The target is a Halobacterial output domain-containing protein from Haloferacales.

Target sequence: MKTHTFDWKSGSEPSVAIVTAVADTVDKSPSLLPPLQQYIEVDSIDTLLLDSAENGRVIQLSFTYAKTDVTVTSDGYGVVEYGP

Starting binder sequence: NNLDKASEKDGIIVIRLYVLVPLPVSKKRMEEIFEDIIKALEKAGEKSEAHARLLEGTKKRFEELKKIYDEEELNKVIKEKNKEPIVVRSPIKQ

Structure prediction before any mutation:
């Protein structure tokens, strides 16, 4: 089990932060990962997270991506869990 | 989580959305929170099947909570619903 925490508010789009964190966790170039868009609608997740953070609503979203478990919270917290 | 990873092997992902209403809450404030997140889900895009199901599930929860007029009962139900995600299963696109 590998666990990698990340902050999605400090950089560009939340989706970019997610892909970067997953790539780091699985020790691959982001270009070797399947496109996040195949798993979840990228514009939707980016809009939902940014709008929720801006408006102070508290949400948590979790999903599977590239054989990892991704969890993101509207306060900017993210975590990737990988392996048995 | 192991069930989620097994579902990905079968070409299905599980998406969980937790709407975390701060407690205690008035009925009016609960309605404002849900109306706001429904607008955010509508703004997020219209062509995603997973998004449409998240929106539908959120609207359904809102309608269930709107039927509760006693605020003490409302807060008890919300405490439990904060622990229950809106769950969508979606095929991984090619």

All structures and binding outcomes described here are computational predictions, not measurements.

## Mutant 1

Judged against the template (the best design so far, initially the starting binder), V14F, Y18H and Q94E together confer greatly diminished predicted binding and are discarded. In the template, binder strand residue Y18 pairs its backbone with target Q60 and rests against it, while V14 and the terminal Q94 only graze the target. The mutant has no reliable pose, and no single swap can be blamed.

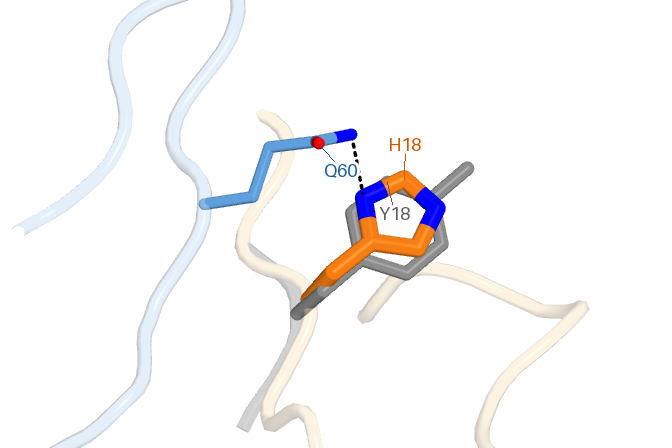
Y18H beside target Q60, with the old side chain gray, the new one orange and target residues blue. Each close-up shows one of several predicted models, with close polar atoms joined by dashes; the text follows the consensus of the predictions, so the two can differ.

## Mutant 2

L17M with A44N versus the template: a large predicted advantage to the template, which stays. Binder strand residue L17 packs against hydrophobic target I59 and L61, and helical A44 sits against target S44. The mutant cannot be placed with confidence. A more flexible methionine or a bulkier asparagine could each disturb a close fit.

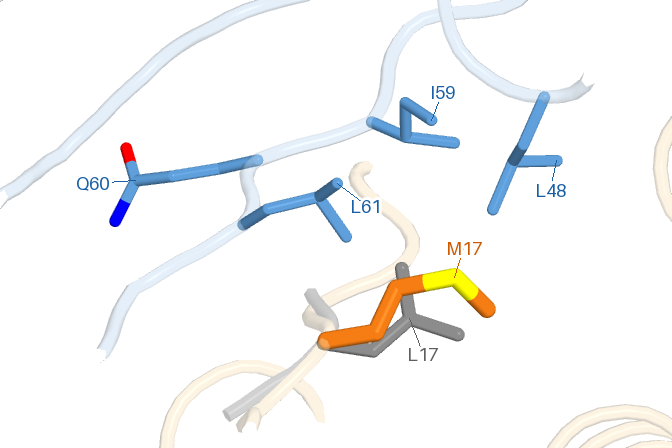
L17M among target L48, I59, Q60 and L61.

## Mutant 3

I15S and V19A in the binder strand likely make a much poorer binder than the template and are dropped. I15 lies lightly against target I40, L61, S62 and F63, and V19 against V58 and I59. The mutant's pose is uncertain. Both swaps remove β-branched hydrophobic side chains, which may support the strand itself.

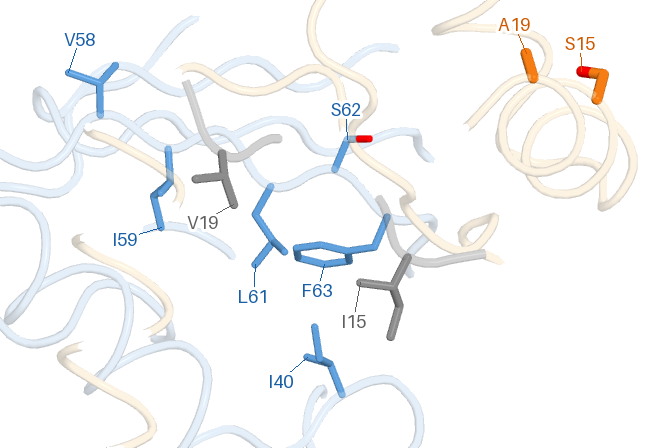
I15S and V19A overlaid on the earlier pose, near target I40, V58, I59, L61 and F63.

## Mutant 4

With D4I, E8Q and I37Q, predicted association deteriorates sharply, and the template is kept. Binder loop residue E8 hydrogen-bonds to target Y39 and the backbone of A66 and K67, whereas Q8 makes no lasting contact. I4 removes a like charge near target D69, and Q37 trades packing on target R57 for a hydrogen bond. The pose shifts, and salt bridges from binder K5 to target D69 and binder D36 to target R57 break. Losing the E8 anchor is one plausible cause.

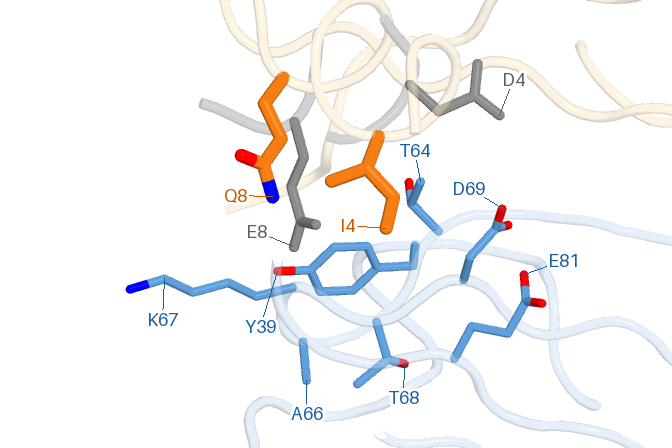
E8Q and D4I near target Y39, A66, K67 and D69.

## Mutant 5

Consider N1S with I37V, which improves predicted binding and becomes the template. Binder position 1 skims target D69 before and after. In the first helix, the smaller V37 packs against target I59 instead of R57, and binder D36 loses its salt bridge to R57. A better hydrophobic match may explain the gain, though neither swap is tested alone.

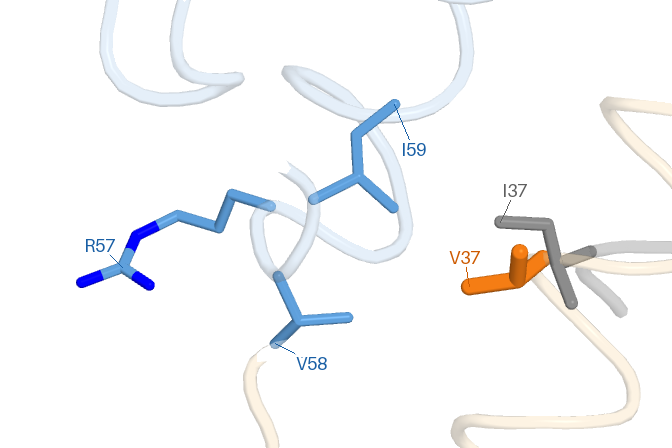
I37V beside target R57, V58 and I59.

## Mutant 6

Relative to the template, R16K is predicted to favor complex formation and is carried forward. Either residue pairs its backbone with target S62. The gains lie elsewhere: binder L20 now packs against target R57, and binder H51 against target I40 and L48. Lysine may let the binder settle more closely, but its own contacts do not show how.

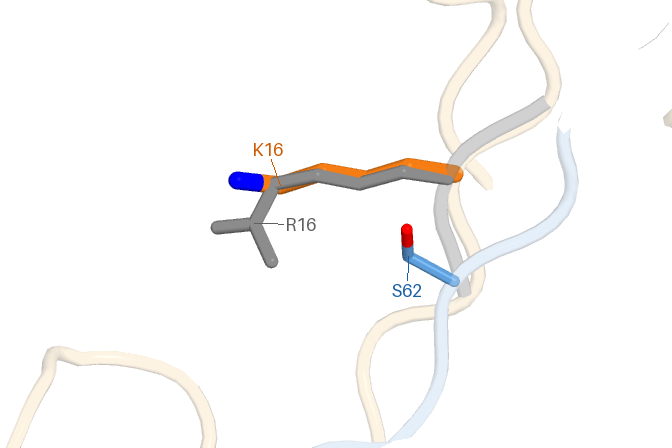
R16K beside target S62.

## Mutant 7

Judged against the template, L41I, K47D and K93Q confer diminished predicted binding and are not kept. Helical I41 scarcely reaches target L48, which L41 packs against. Loop residue D47 forfeits the salt bridge to target D43, as expected of a charge reversal, while Q93 preserves the contacts with target Q38. Binder A44 gains packing on target T47, but binder L20, I33 and D36 lose theirs on the target's N55–V58 loop.

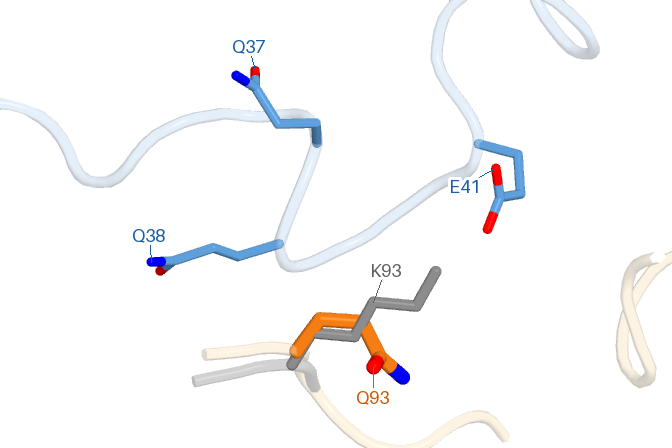
K93Q near target Q37, Q38 and E41.

## Mutant 8

Y18V versus the template: the predicted advantage goes heavily to the template, which stands. Valine retains the backbone hydrogen bond to target Q60 but no longer packs against it, presumably because it is too short. Binder L20, I33 and D36 again lose packing on the target's N55–V58 loop, although D36 regains its salt bridge to target R57.

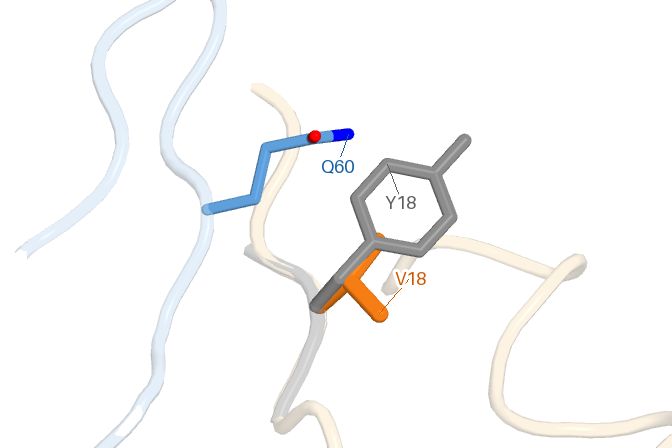
Y18V beside target Q60.

## Mutant 9

L17Y and Q94N likely yield a far poorer binder than the template and are set aside. No dependable pose emerges. Binder Q94 only brushes target Q38, so suspicion falls on the large, polar-tipped tyrosine replacing leucine against target I59 and L61.

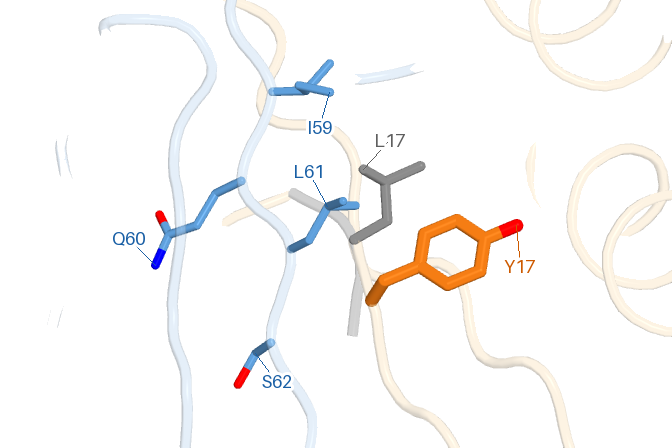
L17Y near target I59, Q60, L61 and S62.

## Mutant 10

With L17R, V19F and K43R, modelled association deteriorates severely, leaving the template in place. The mutant's placement is unresolved. R17 would bring charge to hydrophobic target I59 and L61, and F19 would add bulk near target V58. Arginine could in principle keep helical K43's salt bridge to target D51, making it the least likely culprit.

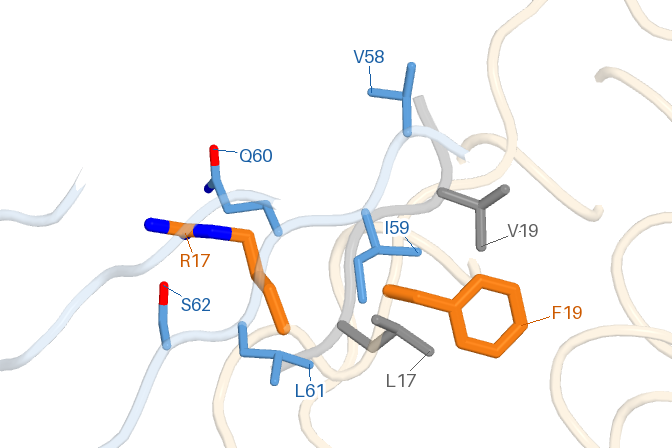
L17R and V19F along target V58 to S62.

## Mutant 11

Consider S48D, which worsens predicted binding and is rejected. Both serine and aspartate at this binder loop position pack against target E41, but aspartate brings a like charge, suggesting repulsion. Binder L20, I33 and D36 lose their earlier packing on the target's N55–V58 loop, with D36 moving onto R57.

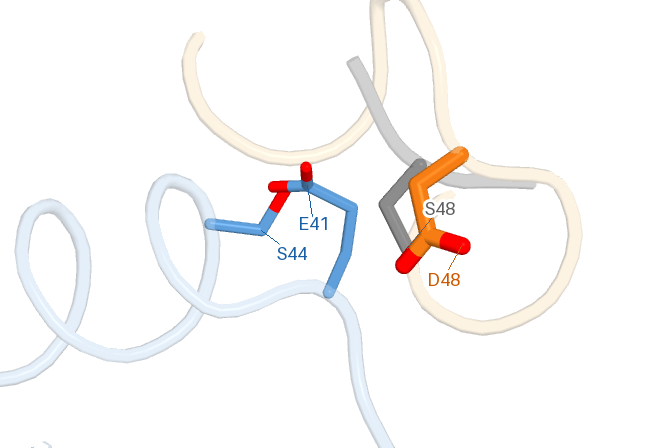
S48D near target E41 and S44.

## Mutant 12

Relative to the template, V14L, A40I and H51F are predicted to favor complex formation, and this mutant becomes the template. L14, like valine, only grazes the target strand. Binder I40 packs against target L48, D51 and S52, which alanine hardly reaches. F51, in the second helix, keeps histidine's contacts with target I40, S44 and L48 and adds I45. Binder I13 gains target T64, while binder D36 loses target N55. Fuller hydrophobic coverage of the target helix probably helps, though the swaps share the credit.

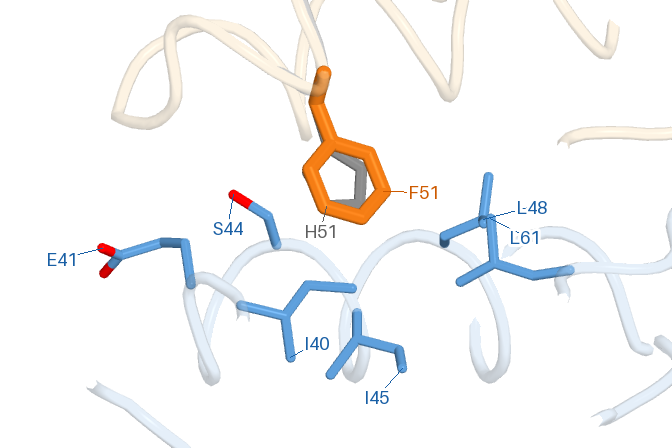
H51F among target I40, S44, I45 and L48.

## Mutant 13

Judged against the template, Y18F confers greatly diminished predicted binding and is discarded. Removing only the hydroxyl from the residue lying against target Q60 leaves no trustworthy pose. Together with Y18V, this suggests a need for both reach and a polar tip, although tyrosine shows no side-chain hydrogen bond to the target.

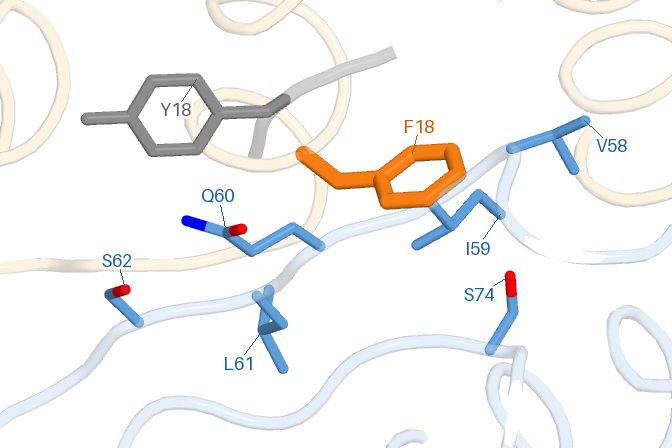
Y18F overlaid on the earlier pose, near target Q60, S62 and S74.

## Mutant 14

K5R, L14I and L54R versus the template: a wide predicted advantage to the template, which is retained. Unlike K5, loop residue R5 engages target K67, T68, D69 and E81, including a salt bridge to D69, and binder S48 gains a hydrogen bond to target E41. I14 still skims the target strand, but binder E8 and I13 lose packing on target T64. Helical R54 loses leucine's light contact with target L61, and its charge may disturb a hydrophobic region.

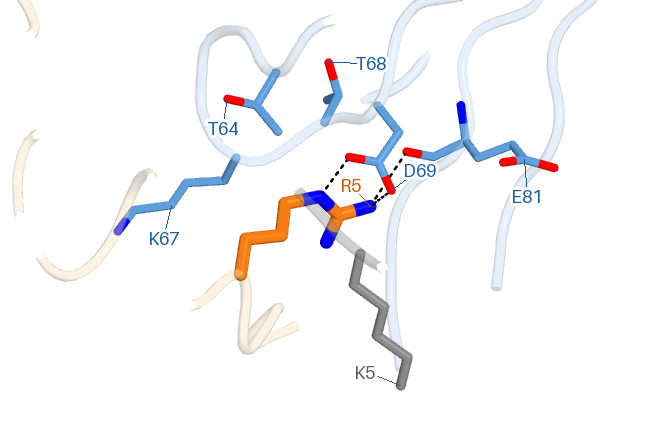
K5R near target K67, T68, D69 and E81, with the old binder overlaid on the new pose.

## Mutant 15

K16L and I92T likely give a much weaker binder than the template and are dropped. The modelled pose is unreliable. Leucine removes the charge from the strand position paired with target S62, and threonine shrinks the hydrophobic loop residue lying against target Q38 and Y39. Either could be responsible.

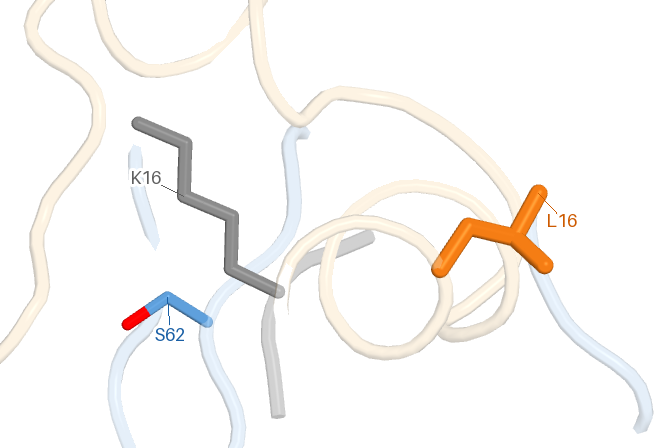
K16L overlaid on the earlier pose, beside target S62.

## Mutant 16

With L41G, S48T and I92F, predicted association deteriorates greatly, so the template stays. No convincing pose is found. Glycine removes the side chain that meets target L48 and may destabilize the binder helix. T48 adds branching beside target E41, and F92 adds bulk at target Q38 and Y39.

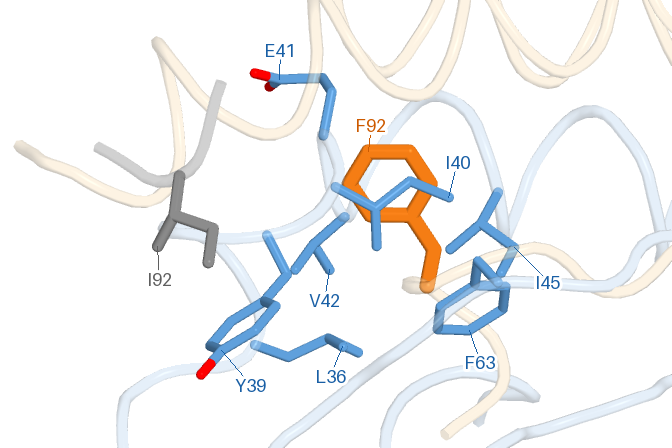
I92F overlaid on the earlier pose, near target L36, Y39, I40 and F63.

## Mutant 17

Consider Y18R, which leaves predicted binding about the same and is not adopted. Arginine keeps the backbone pairing and packing with target Q60 and adds a hydrogen bond to it, consistent with a preference for long, polar-tipped residues. Binder K5 gains packing on target D69, but binder I15 and L17 lose theirs on target L61, perhaps offsetting the gains.

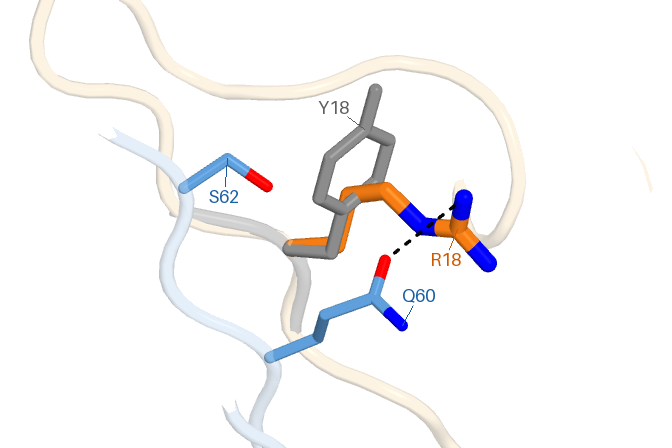
Y18R beside target Q60 and S62.

## Mutant 18

Relative to the template, A6L is predicted to strongly disfavor complex formation and is rejected. Binder loop residue A6 lies lightly against target T64 and K67–D69, whereas L6 holds no contact. The pose shifts, and binder E8 loses its hydrogen bond to target Y39 and its packing on Y39 and T64. Leucine appears too large for this spot.

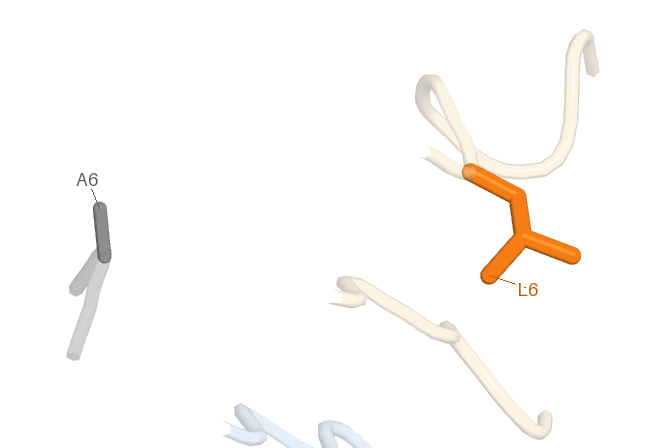
A6L with the old binder overlaid on the new pose and no target residue close enough to draw.

## Mutant 19

Judged against the template, I13L and A44P confer much diminished predicted binding and are not kept. Strand residue L13 still packs against target Y39 and T64, but P44 loses alanine's packing and backbone hydrogen bond with target S44. Proline lacks an amide hydrogen and distorts helices, making it the likelier cause. The pose shifts, and binder E8 loses target Y39 and T64, while binder D36, V37 and I40 gain contacts with target R57, L48 and T47, respectively.

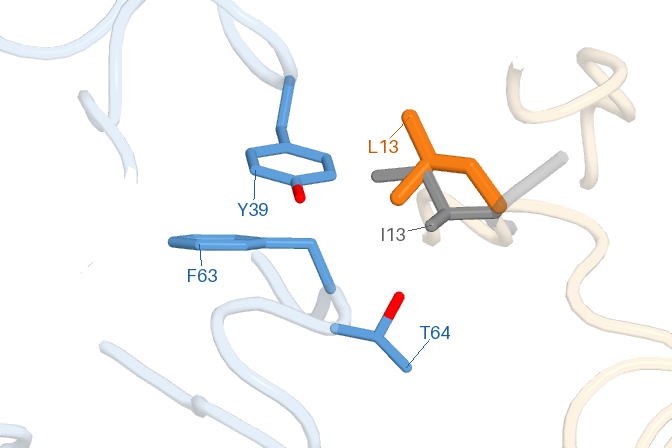
I13L near target Y39, F63 and T64.

## The final design and what the target wants

The best design is mutant 12, carrying N1S, V14L, R16K, I37V, A40I and H51F. It has a confidently modelled interface and is predicted to bind far better than the starting binder.

Final binder sequence: SNLDKASEKDGIILIKLYVLVPLPVSKKRMEEIFEDVIKILEKAGEKSEAFARLLEGTKKRFEELKKIYDEEELNKVIKEKNKEPIVVRSPIKQ

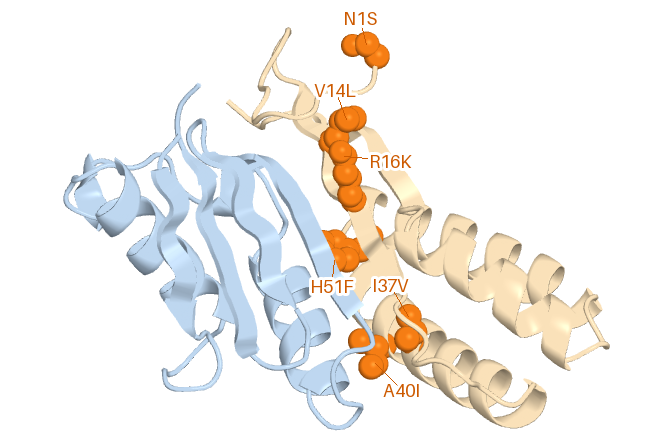
The final complex, with the target pale blue, the binder pale orange and side chains that differ from the start as orange spheres.

The predictions favor a binder strand that pairs through K16, Y18 and L20 with target S62, Q60 and V58. Lysine is preferred to arginine at binder position 16, and position 18 accepts a long, polar-tipped tyrosine or arginine, but not valine or phenylalanine. Aliphatic binder residues I15, L17 and V37 cover target I59 and L61, while binder I40, L41 and F51 supply hydrophobic bulk around target L48.

At the margins, the favored design has binder E8 hydrogen-bonded to target Y39, binder I13 and I92 packed against that same tyrosine, and binder K43 and K47 paired with target D51 and D43. The predictions argue against bulk at binder position 6 and an acid at position 48. Less certainly, because these swaps come in combinations, they disfavor replacing binder E8, L17, A44 or I92, or shrinking L41.